# Substitutions in a minibinder against a DUF1893 protein

The target, a DUF1893 domain-containing protein from Chloroflexota: MYTDMFSAFLASDDTLRIYQDETLIFSSQKDQLLPLLEYITDYGSEQQPVTLFDKIMGNAAALLAIKATCREVYSPLGSELAIKTLEKFGIEYHLTEIVPYIQRPDGKGMCPMEKLSIGKEPEEFYQEIKTRIEANKK

The starting binder, 93 residues long: NDPEMNREIFYFFLWDAAMYLIRRLWTAKRAQGSVPDGEVRRIAREVVGEYADVAPEDLLEVVLDEVMRLFPKSETEEEARAAAHRYVEELEQ

Predicted starting complex, target first:
Amino acid sequence: MYTDMFSAFLASDDTLRIYQDETLIFSSQKDQLLPLLEYITDYGSEQQPVTLFDKIMGNAAALLAIKATCREVYSPLGSELAIKTLEKFGIEYHLTEIVPYIQRPDGKGMCPMEKLSIGKEPEEFYQEIKTRIEANKK
Amino acid sequence: NDPEMNREIFYFFLWDAAMYLIRRLWTAKRAQGSVPDGEVRRIAREVVGEYADVAPEDLLEVVLDEVMRLFPKSETEEEARAAAHRYVEELEQ
């Protein structure tokens, strides 16, 4: 069912797609967590369960997916940290490649968002990210 | 938690903005063969506007000016991404 949708996602320039049943309700080409944060802000209180396609499923993305009322995630890359979180919350996942944790783009250590996500609950993480973004805007 | 984490998150979004501009430019190049300088600048201004809520505009402009300089010198999108990653990494120091 969603295998064809995943193939189309992988062939596209989109980094995030969110479906309600078979209807695409949100998409973005922005990298990392910004599109998912925007989705939660704009759609967070009116959710029915969604299926989420993301190019990178680290633990930060997993926590935000749960915040977004996701039932199922698809990604070409996921982390072991994300899997623990997704399993804890009963989210079905389909991850092509699995790594211990998401690295920085330069490969020199753990991605800052992966680091920040460790040990956090979904709402706690969402609020913390928002607070840190506000602090950085000056 | 601490100021260093805030700084890491700050540069994380600068990296995002750079990668997004590169994606936009190479998508346009694939669609039309070449991208006129005016269109490159217009796309860059759009990316600044989209990221101004999460990063200081002056640093966004510095990073994206470098991406625009790299664009005509890069043979592939991958080459452009690698050069931009190196530049933002140097800014973070």

The binder's first helix lies across a hydrophobic patch formed by target Leu34, Pro112, Met113 and Ile133. Around it are the target's polar Gln29 to Gln32 loop and charged residues such as Arg104, Lys115 and Arg132. Binder helices 2 and 4 and a loop add flanking contacts. Below, residues belong to the binder unless identified as the target's.

All structures and outcomes here are computed predictions, untested by experiment.

## Round 1: p.Phe12Tyr

What impact does p.Phe12Tyr have on binding strength?

Prediction: Binding strength increases, making this variant the current lead.

Phe12, in helix 1, rests against target Gln32, Cys111 and Met113. Tyrosine keeps these contacts, reaches target Pro112, and hydrogen-bonds to target Gln32 and the Leu33 backbone. Its hydroxyl probably satisfies polar groups beside the hydrophobic patch, outweighing the links that Thr27 and Arg30 lose to target Asp13.

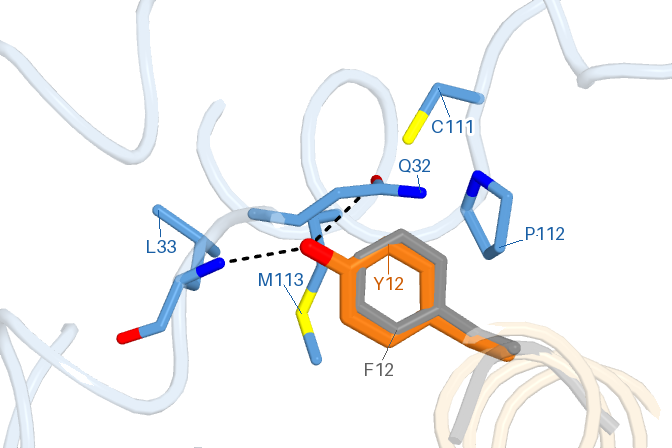
The p.Phe12Tyr substitution, with the old side chain gray, the new one orange, and target Gln32, Leu33, Cys111, Pro112 and Met113 blue. Only one of the repeated predictions is pictured each time, with dashes for its possible hydrogen bonds; the text follows the consensus of the predictions, so the two can differ.

## Round 2: p.Asp16Ser

Would swapping the current lead for the p.Asp16Ser variant improve the binder?

Prediction: Yes, an improvement, and it is carried forward.

Asp16, in helix 1, hydrogen-bonds to target Gln32 but lies against the acidic target Asp31. The small, neutral serine bonds to that aspartate's backbone instead, plausibly relieving charge repulsion. Arg30 and Arg81 gain salt bridges to target Asp13 and Asp31, respectively, while Tyr12 loses its bond to target Gln32.

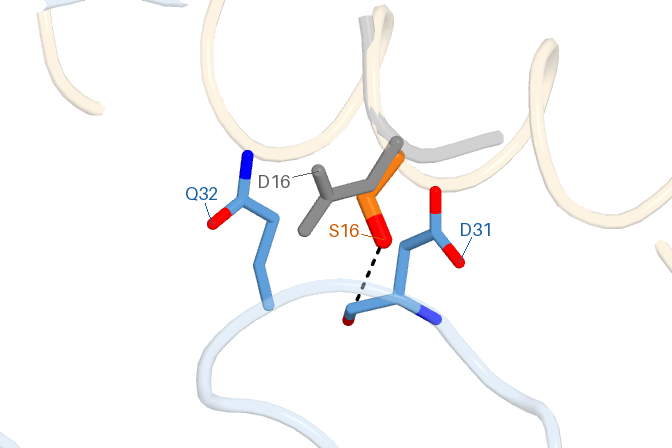
The p.Asp16Ser substitution beside target Asp31 and Gln32.

## Round 3: p.Asn6Trp/p.Arg23Gln

If you tried p.Asn6Trp/p.Arg23Gln, what would you anticipate for binding?

Prediction: A decline, so the lead stays.

Both positions lie in helix 1. Trp6 trades asparagine's hydrogen bonds with target Arg132 and Asn136 for packing against target Leu116, Glu128 and Arg132. Gln23 still bonds to target Gln29 but lacks arginine's salt bridge to target Asp31. Either polar loss could be responsible.

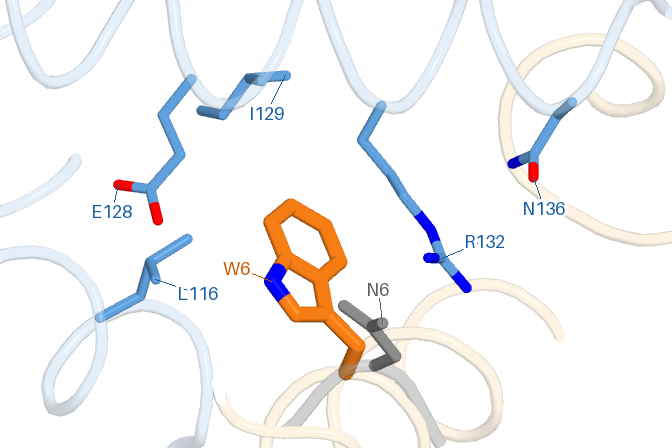
The p.Asn6Trp substitution near target Leu116, Glu128, Arg132 and Asn136.

## Round 4: p.Met5Tyr

How does p.Met5Tyr affect binding strength?

Prediction: Binding weakens, and Met5 is retained.

Near the start of helix 1, methionine touches target Pro112, Lys115, Leu116 and Arg132. Tyrosine keeps all but the proline. A rigid ring may fit this surface less well than an aliphatic chain, though the contacts change little.

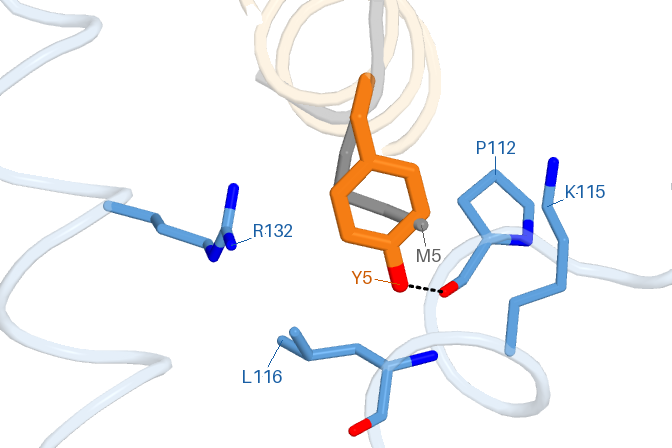
The p.Met5Tyr substitution among target Pro112, Lys115, Leu116 and Arg132.

## Round 5: p.Trp15Asp/p.Asp53His

Would p.Trp15Asp/p.Asp53His improve on the current lead?

Prediction: Yes, a large improvement, and both substitutions join the lead.

In helix 1, Trp15 lies against target Gln32 and Pro105, whereas Asp15 hydrogen-bonds to that glutamine. In the loop, Asp53 only grazes target Ile133 and Lys137, whereas His53 meets target Leu34 and hydrogen-bonds to target Glu38. Glu8 also gains a salt bridge to target Arg104. Better polar pairing may explain the gain, but neither substitution can be credited alone.

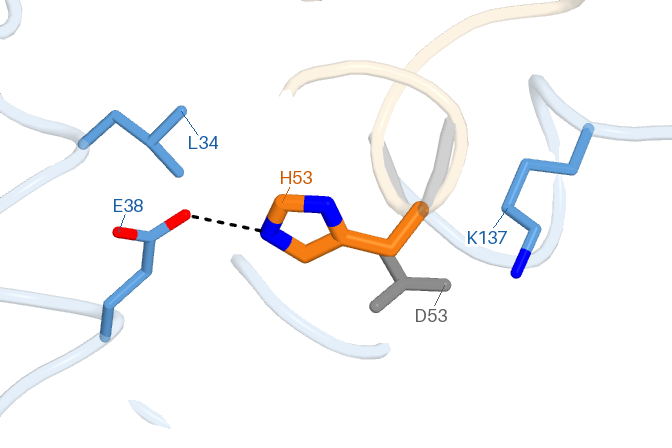
The p.Asp53His substitution with target Leu34, Glu38 and Lys137.

## Round 6: p.Met5Tyr/p.Phe13Arg

What outcome would you expect from p.Met5Tyr/p.Phe13Arg?

Prediction: A steep decline, and the pair is dropped.

The variant cannot be placed reliably on the target, so its contacts are unknown. In the lead, Phe13 of helix 1 nestles among target Leu34, Leu37, Met113 and Ile133, where burying a charge would probably be costly. However, Tyr5 is already unfavorable alone, so Arg13 cannot take all the blame.

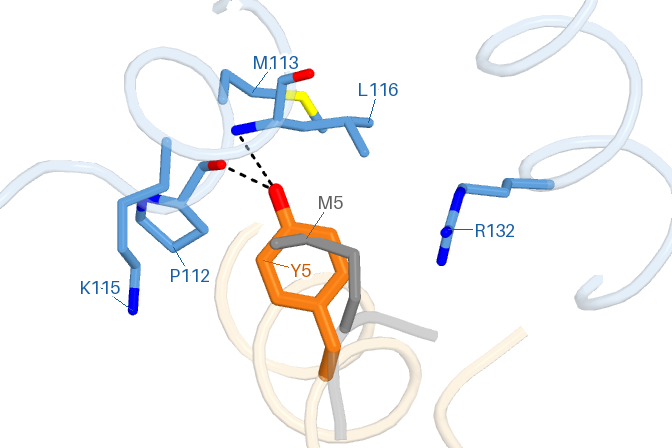
The p.Met5Tyr substitution with target Pro112, Met113, Lys115, Leu116 and Arg132.

## Round 7: p.Glu8Tyr

What does p.Glu8Tyr do to binding strength?

Prediction: Binding strength falls sharply, so Glu8 stays.

From helix 1, glutamate forms salt bridges with target Arg104 and Lys115. Tyrosine loses both, although it still touches target Pro112 and adds packing and a backbone hydrogen bond at target Met113. These additions apparently cannot replace a polar link to the target's basic residues.

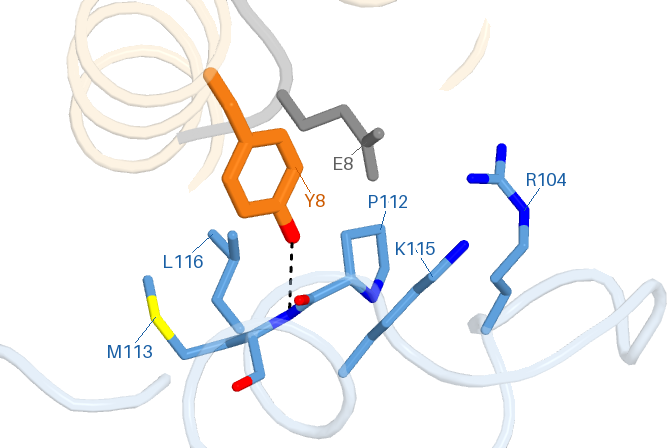
The p.Glu8Tyr substitution near target Arg104, Pro112, Met113 and Lys115.

## Round 8: p.Met5Leu

Would the p.Met5Leu variant make a better lead?

Prediction: No, it is a lateral change and is not adopted.

Like methionine, leucine touches target Lys115 and Leu116, but it exchanges target Arg132 for Pro112. Despite a few shifts in neighboring contacts, an aliphatic chain of similar size seems to serve equally well.

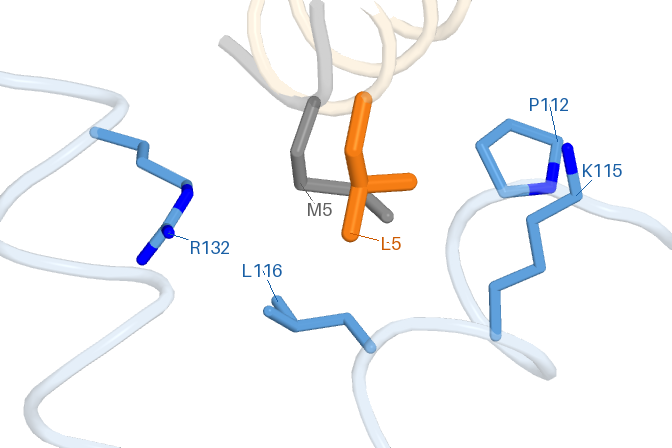
The p.Met5Leu substitution among target Pro112, Lys115, Leu116 and Arg132.

## Round 9: p.Met5Tyr/p.Glu89His

If you introduced p.Met5Tyr/p.Glu89His, how would binding respond?

Prediction: A large decline, and neither is kept.

Tyr5 loses methionine's contact with target Leu116. In helix 4, Glu89 sits near the like-charged target Asp106, while His89 hydrogen-bonds to target Arg104. That exchange looks helpful, so the contacts do not explain the size of the drop. Tyr5 probably contributes, and His89 is not assessed alone.

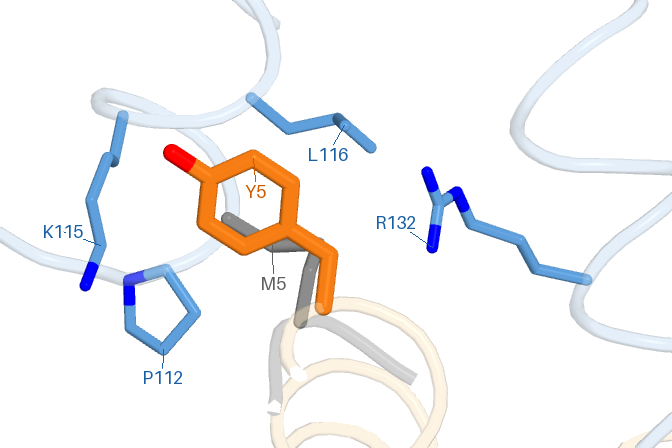
The p.Met5Tyr substitution beside target Pro112, Lys115, Leu116 and Arg132.

## Round 10: p.Asn6Gln

What is the effect of p.Asn6Gln on binding strength?

Prediction: Binding strength is essentially unaffected, and Asn6 remains.

The longer amide preserves hydrogen bonding with target Arg132 and Asn136, adding further bonds and packing with both. The extra contacts bring no clear benefit, perhaps because a more flexible side chain costs more to hold still.

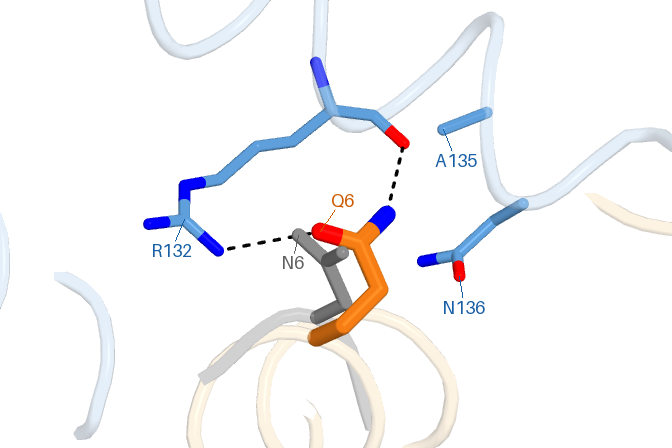
The p.Asn6Gln substitution with target Arg132, Ala135 and Asn136.

## Round 11: p.Tyr12Leu

Would switching to p.Tyr12Leu improve the binder?

Prediction: No, a setback, so the lead keeps Tyr12.

Leucine still fits against target Gln32, Pro112 and Met113 and reaches target Pro105, but loses target Cys111 and the hydrogen bond to the target Leu33 backbone. Asp15 and Ser16 also lose their bonds to target Gln32, suggesting that tyrosine helps organize this polar cluster.

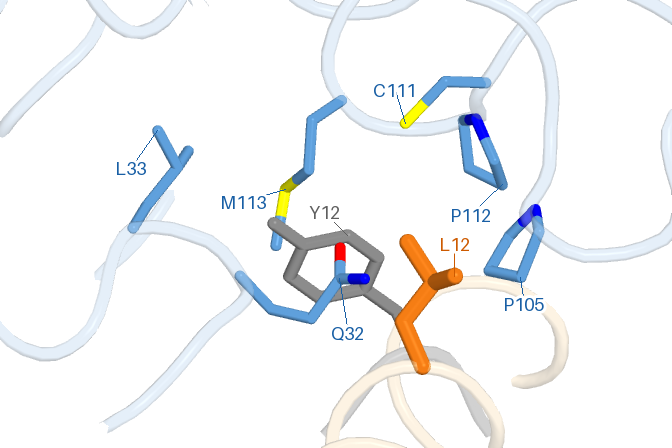
The p.Tyr12Leu substitution among target Gln32, Leu33, Pro105, Cys111, Pro112 and Met113.

## Round 12: p.Asn6Tyr/p.Glu50Trp

What would you anticipate for binding with p.Asn6Tyr/p.Glu50Trp?

Prediction: A severe decline, leaving the lead unchanged.

No dependable bound arrangement emerges. In the lead, Asn6 hydrogen-bonds to target Arg132 and Asn136, and Glu50 in helix 2 forms a salt bridge with target Lys30. Bulky aromatics could disrupt either site, and their effects cannot be separated.

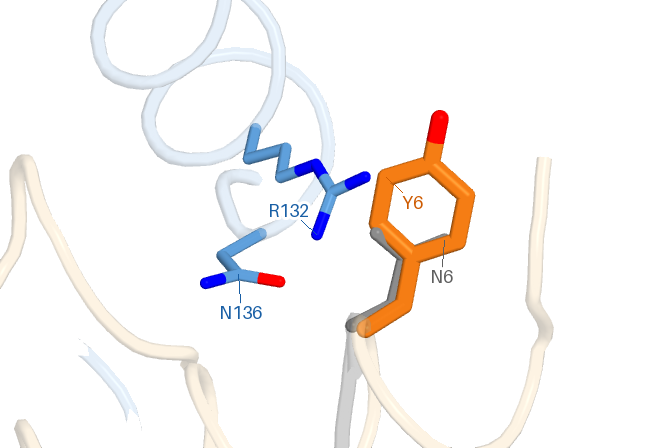
The p.Asn6Tyr substitution near target Arg132 and Asn136.

## Round 13: p.Thr27Asn

How does binding strength respond to p.Thr27Asn?

Prediction: It stays about the same, and Thr27 is retained.

Late in helix 1, threonine only brushes target Asp13, and asparagine makes similarly faint contact with target Asp13 and Gln29. Arg30 loses its salt bridge to that aspartate, suggesting that this edge contributes little.

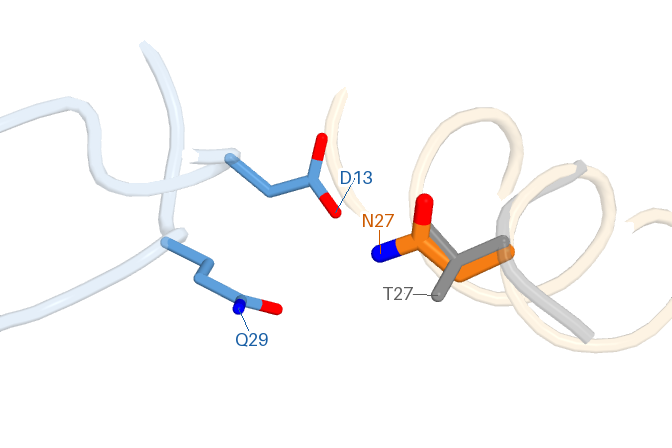
The p.Thr27Asn substitution with target Asp13 and Gln29.

## Round 14: p.Glu8Gln

Would replacing the current lead with the p.Glu8Gln variant help?

Prediction: No, it is a sideways move, and the lead stands.

Glutamine gives up both salt bridges but stays against target Pro112 and hydrogen-bonds to target Lys115. A neutral polar partner for that lysine appears sufficient, so the negative charge may be dispensable.

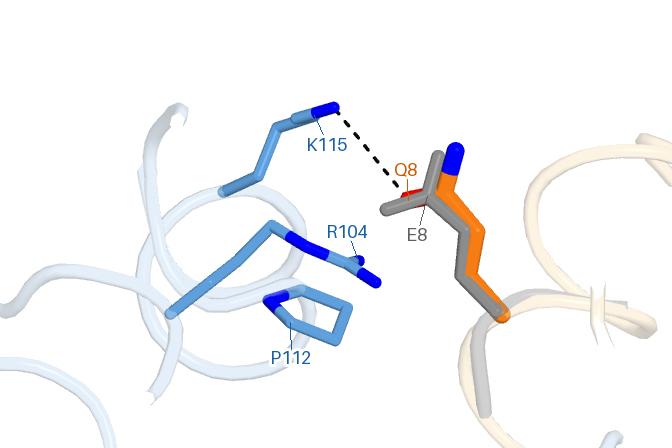
The p.Glu8Gln substitution beside target Arg104, Pro112 and Lys115.

## Round 15: p.Glu8Leu

If you tried p.Glu8Leu, what outcome would you expect?

Prediction: A large decline, so it is set aside.

Leucine touches target Pro112 but cannot bond to target Arg104 or Lys115, and Tyr12 loses contact with target Cys111 and Pro112. Glutamate and glutamine both engage the lysine, while tyrosine and leucine do not, which points to that link as the important one.

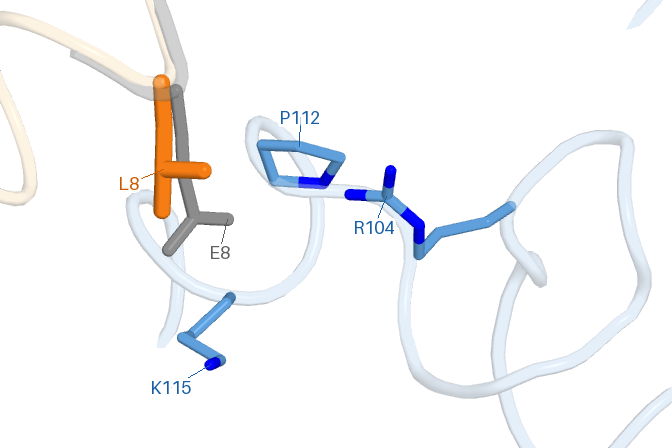
The p.Glu8Leu substitution beside target Arg104, Pro112 and Lys115.

## Round 16: p.Tyr12Met

What impact does p.Tyr12Met have on binding strength?

Prediction: Binding strength decreases, and Tyr12 stays.

Methionine keeps target Gln32, Pro112 and Met113 but loses target Leu33 and Cys111. As with leucine, the bonds from Asp15 and Ser16 to target Gln32 disappear. Hydrophobic packing alone seems a poor substitute for a ring whose hydroxyl can reach the target backbone.

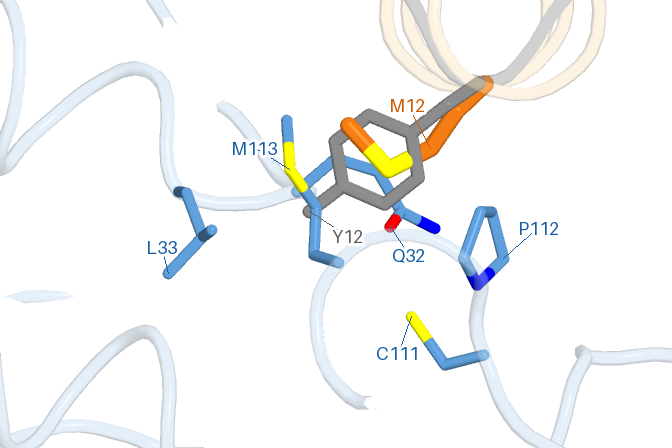
The p.Tyr12Met substitution among target Gln32, Leu33, Cys111, Pro112 and Met113.

## Round 17: p.His53Phe/p.Arg81Lys

Would p.His53Phe/p.Arg81Lys improve on the current lead?

Prediction: No, a major setback, and neither is adopted.

Phe53 lies against target Leu34, Glu38 and Thr41 but cannot make histidine's hydrogen bond to the glutamate. In helix 4, Lys81 loses arginine's salt bridge to target Asp31 and finds no stable partner. Either loss, or both, may account for the drop.

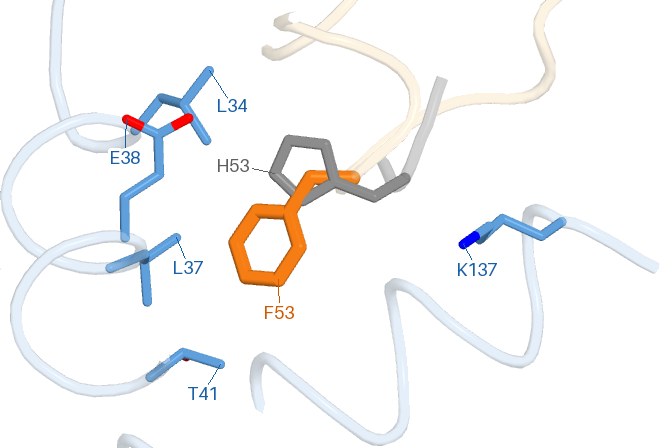
The p.His53Phe substitution near target Leu34, Leu37, Glu38 and Thr41.

## The design with p.Phe12Tyr/p.Trp15Asp/p.Asp16Ser/p.Asp53His

The best design overall is the lead from round 5, predicted to be far better than the start: NDPEMNREIFYYFLDSAAMYLIRRLWTAKRAQGSVPDGEVRRIAREVVGEYAHVAPEDLLEVVLDEVMRLFPKSETEEEARAAAHRYVEELEQ

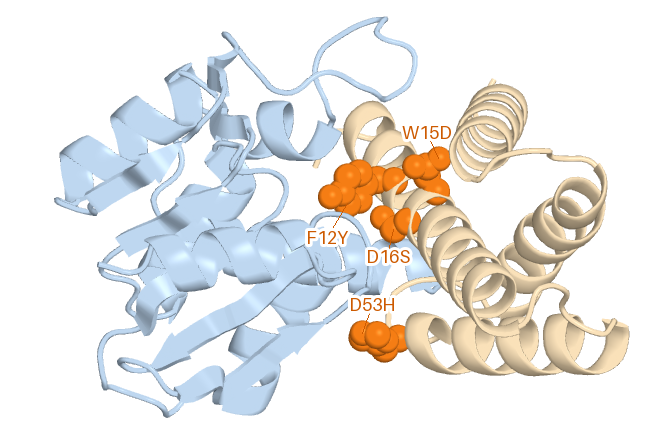
The whole complex, with the target pale blue, the binder pale orange, and side chains that differ from the start as orange spheres.

## What this target wants from a binder

The predictions favor a first helix that combines hydrophobic packing with well-placed hydrogen bonds. At position 12, tyrosine, which bonds to the target Leu33 backbone, outperforms phenylalanine, leucine and methionine. Position 8 suits glutamate or glutamine facing target Lys115, position 16 suits serine, position 5 takes methionine or leucine, and position 6 accepts either amide.

Evidence from paired substitutions is less direct, but supports Phe13 on the hydrophobic patch, Asp15 and His53 bonding to target Gln32 and Glu38, and the salt bridges of Arg23, Glu50 and Arg81 with target Lys30 and Asp31.

The predictions disfavor aspartate at 16, tyrosine at 5, and leucine or tyrosine at 8. Aromatics at 6 and arginine at 13 also warrant caution, although they appear only in pairs. Across the series, variants that give up polar partners for added bulk tend to fare worse.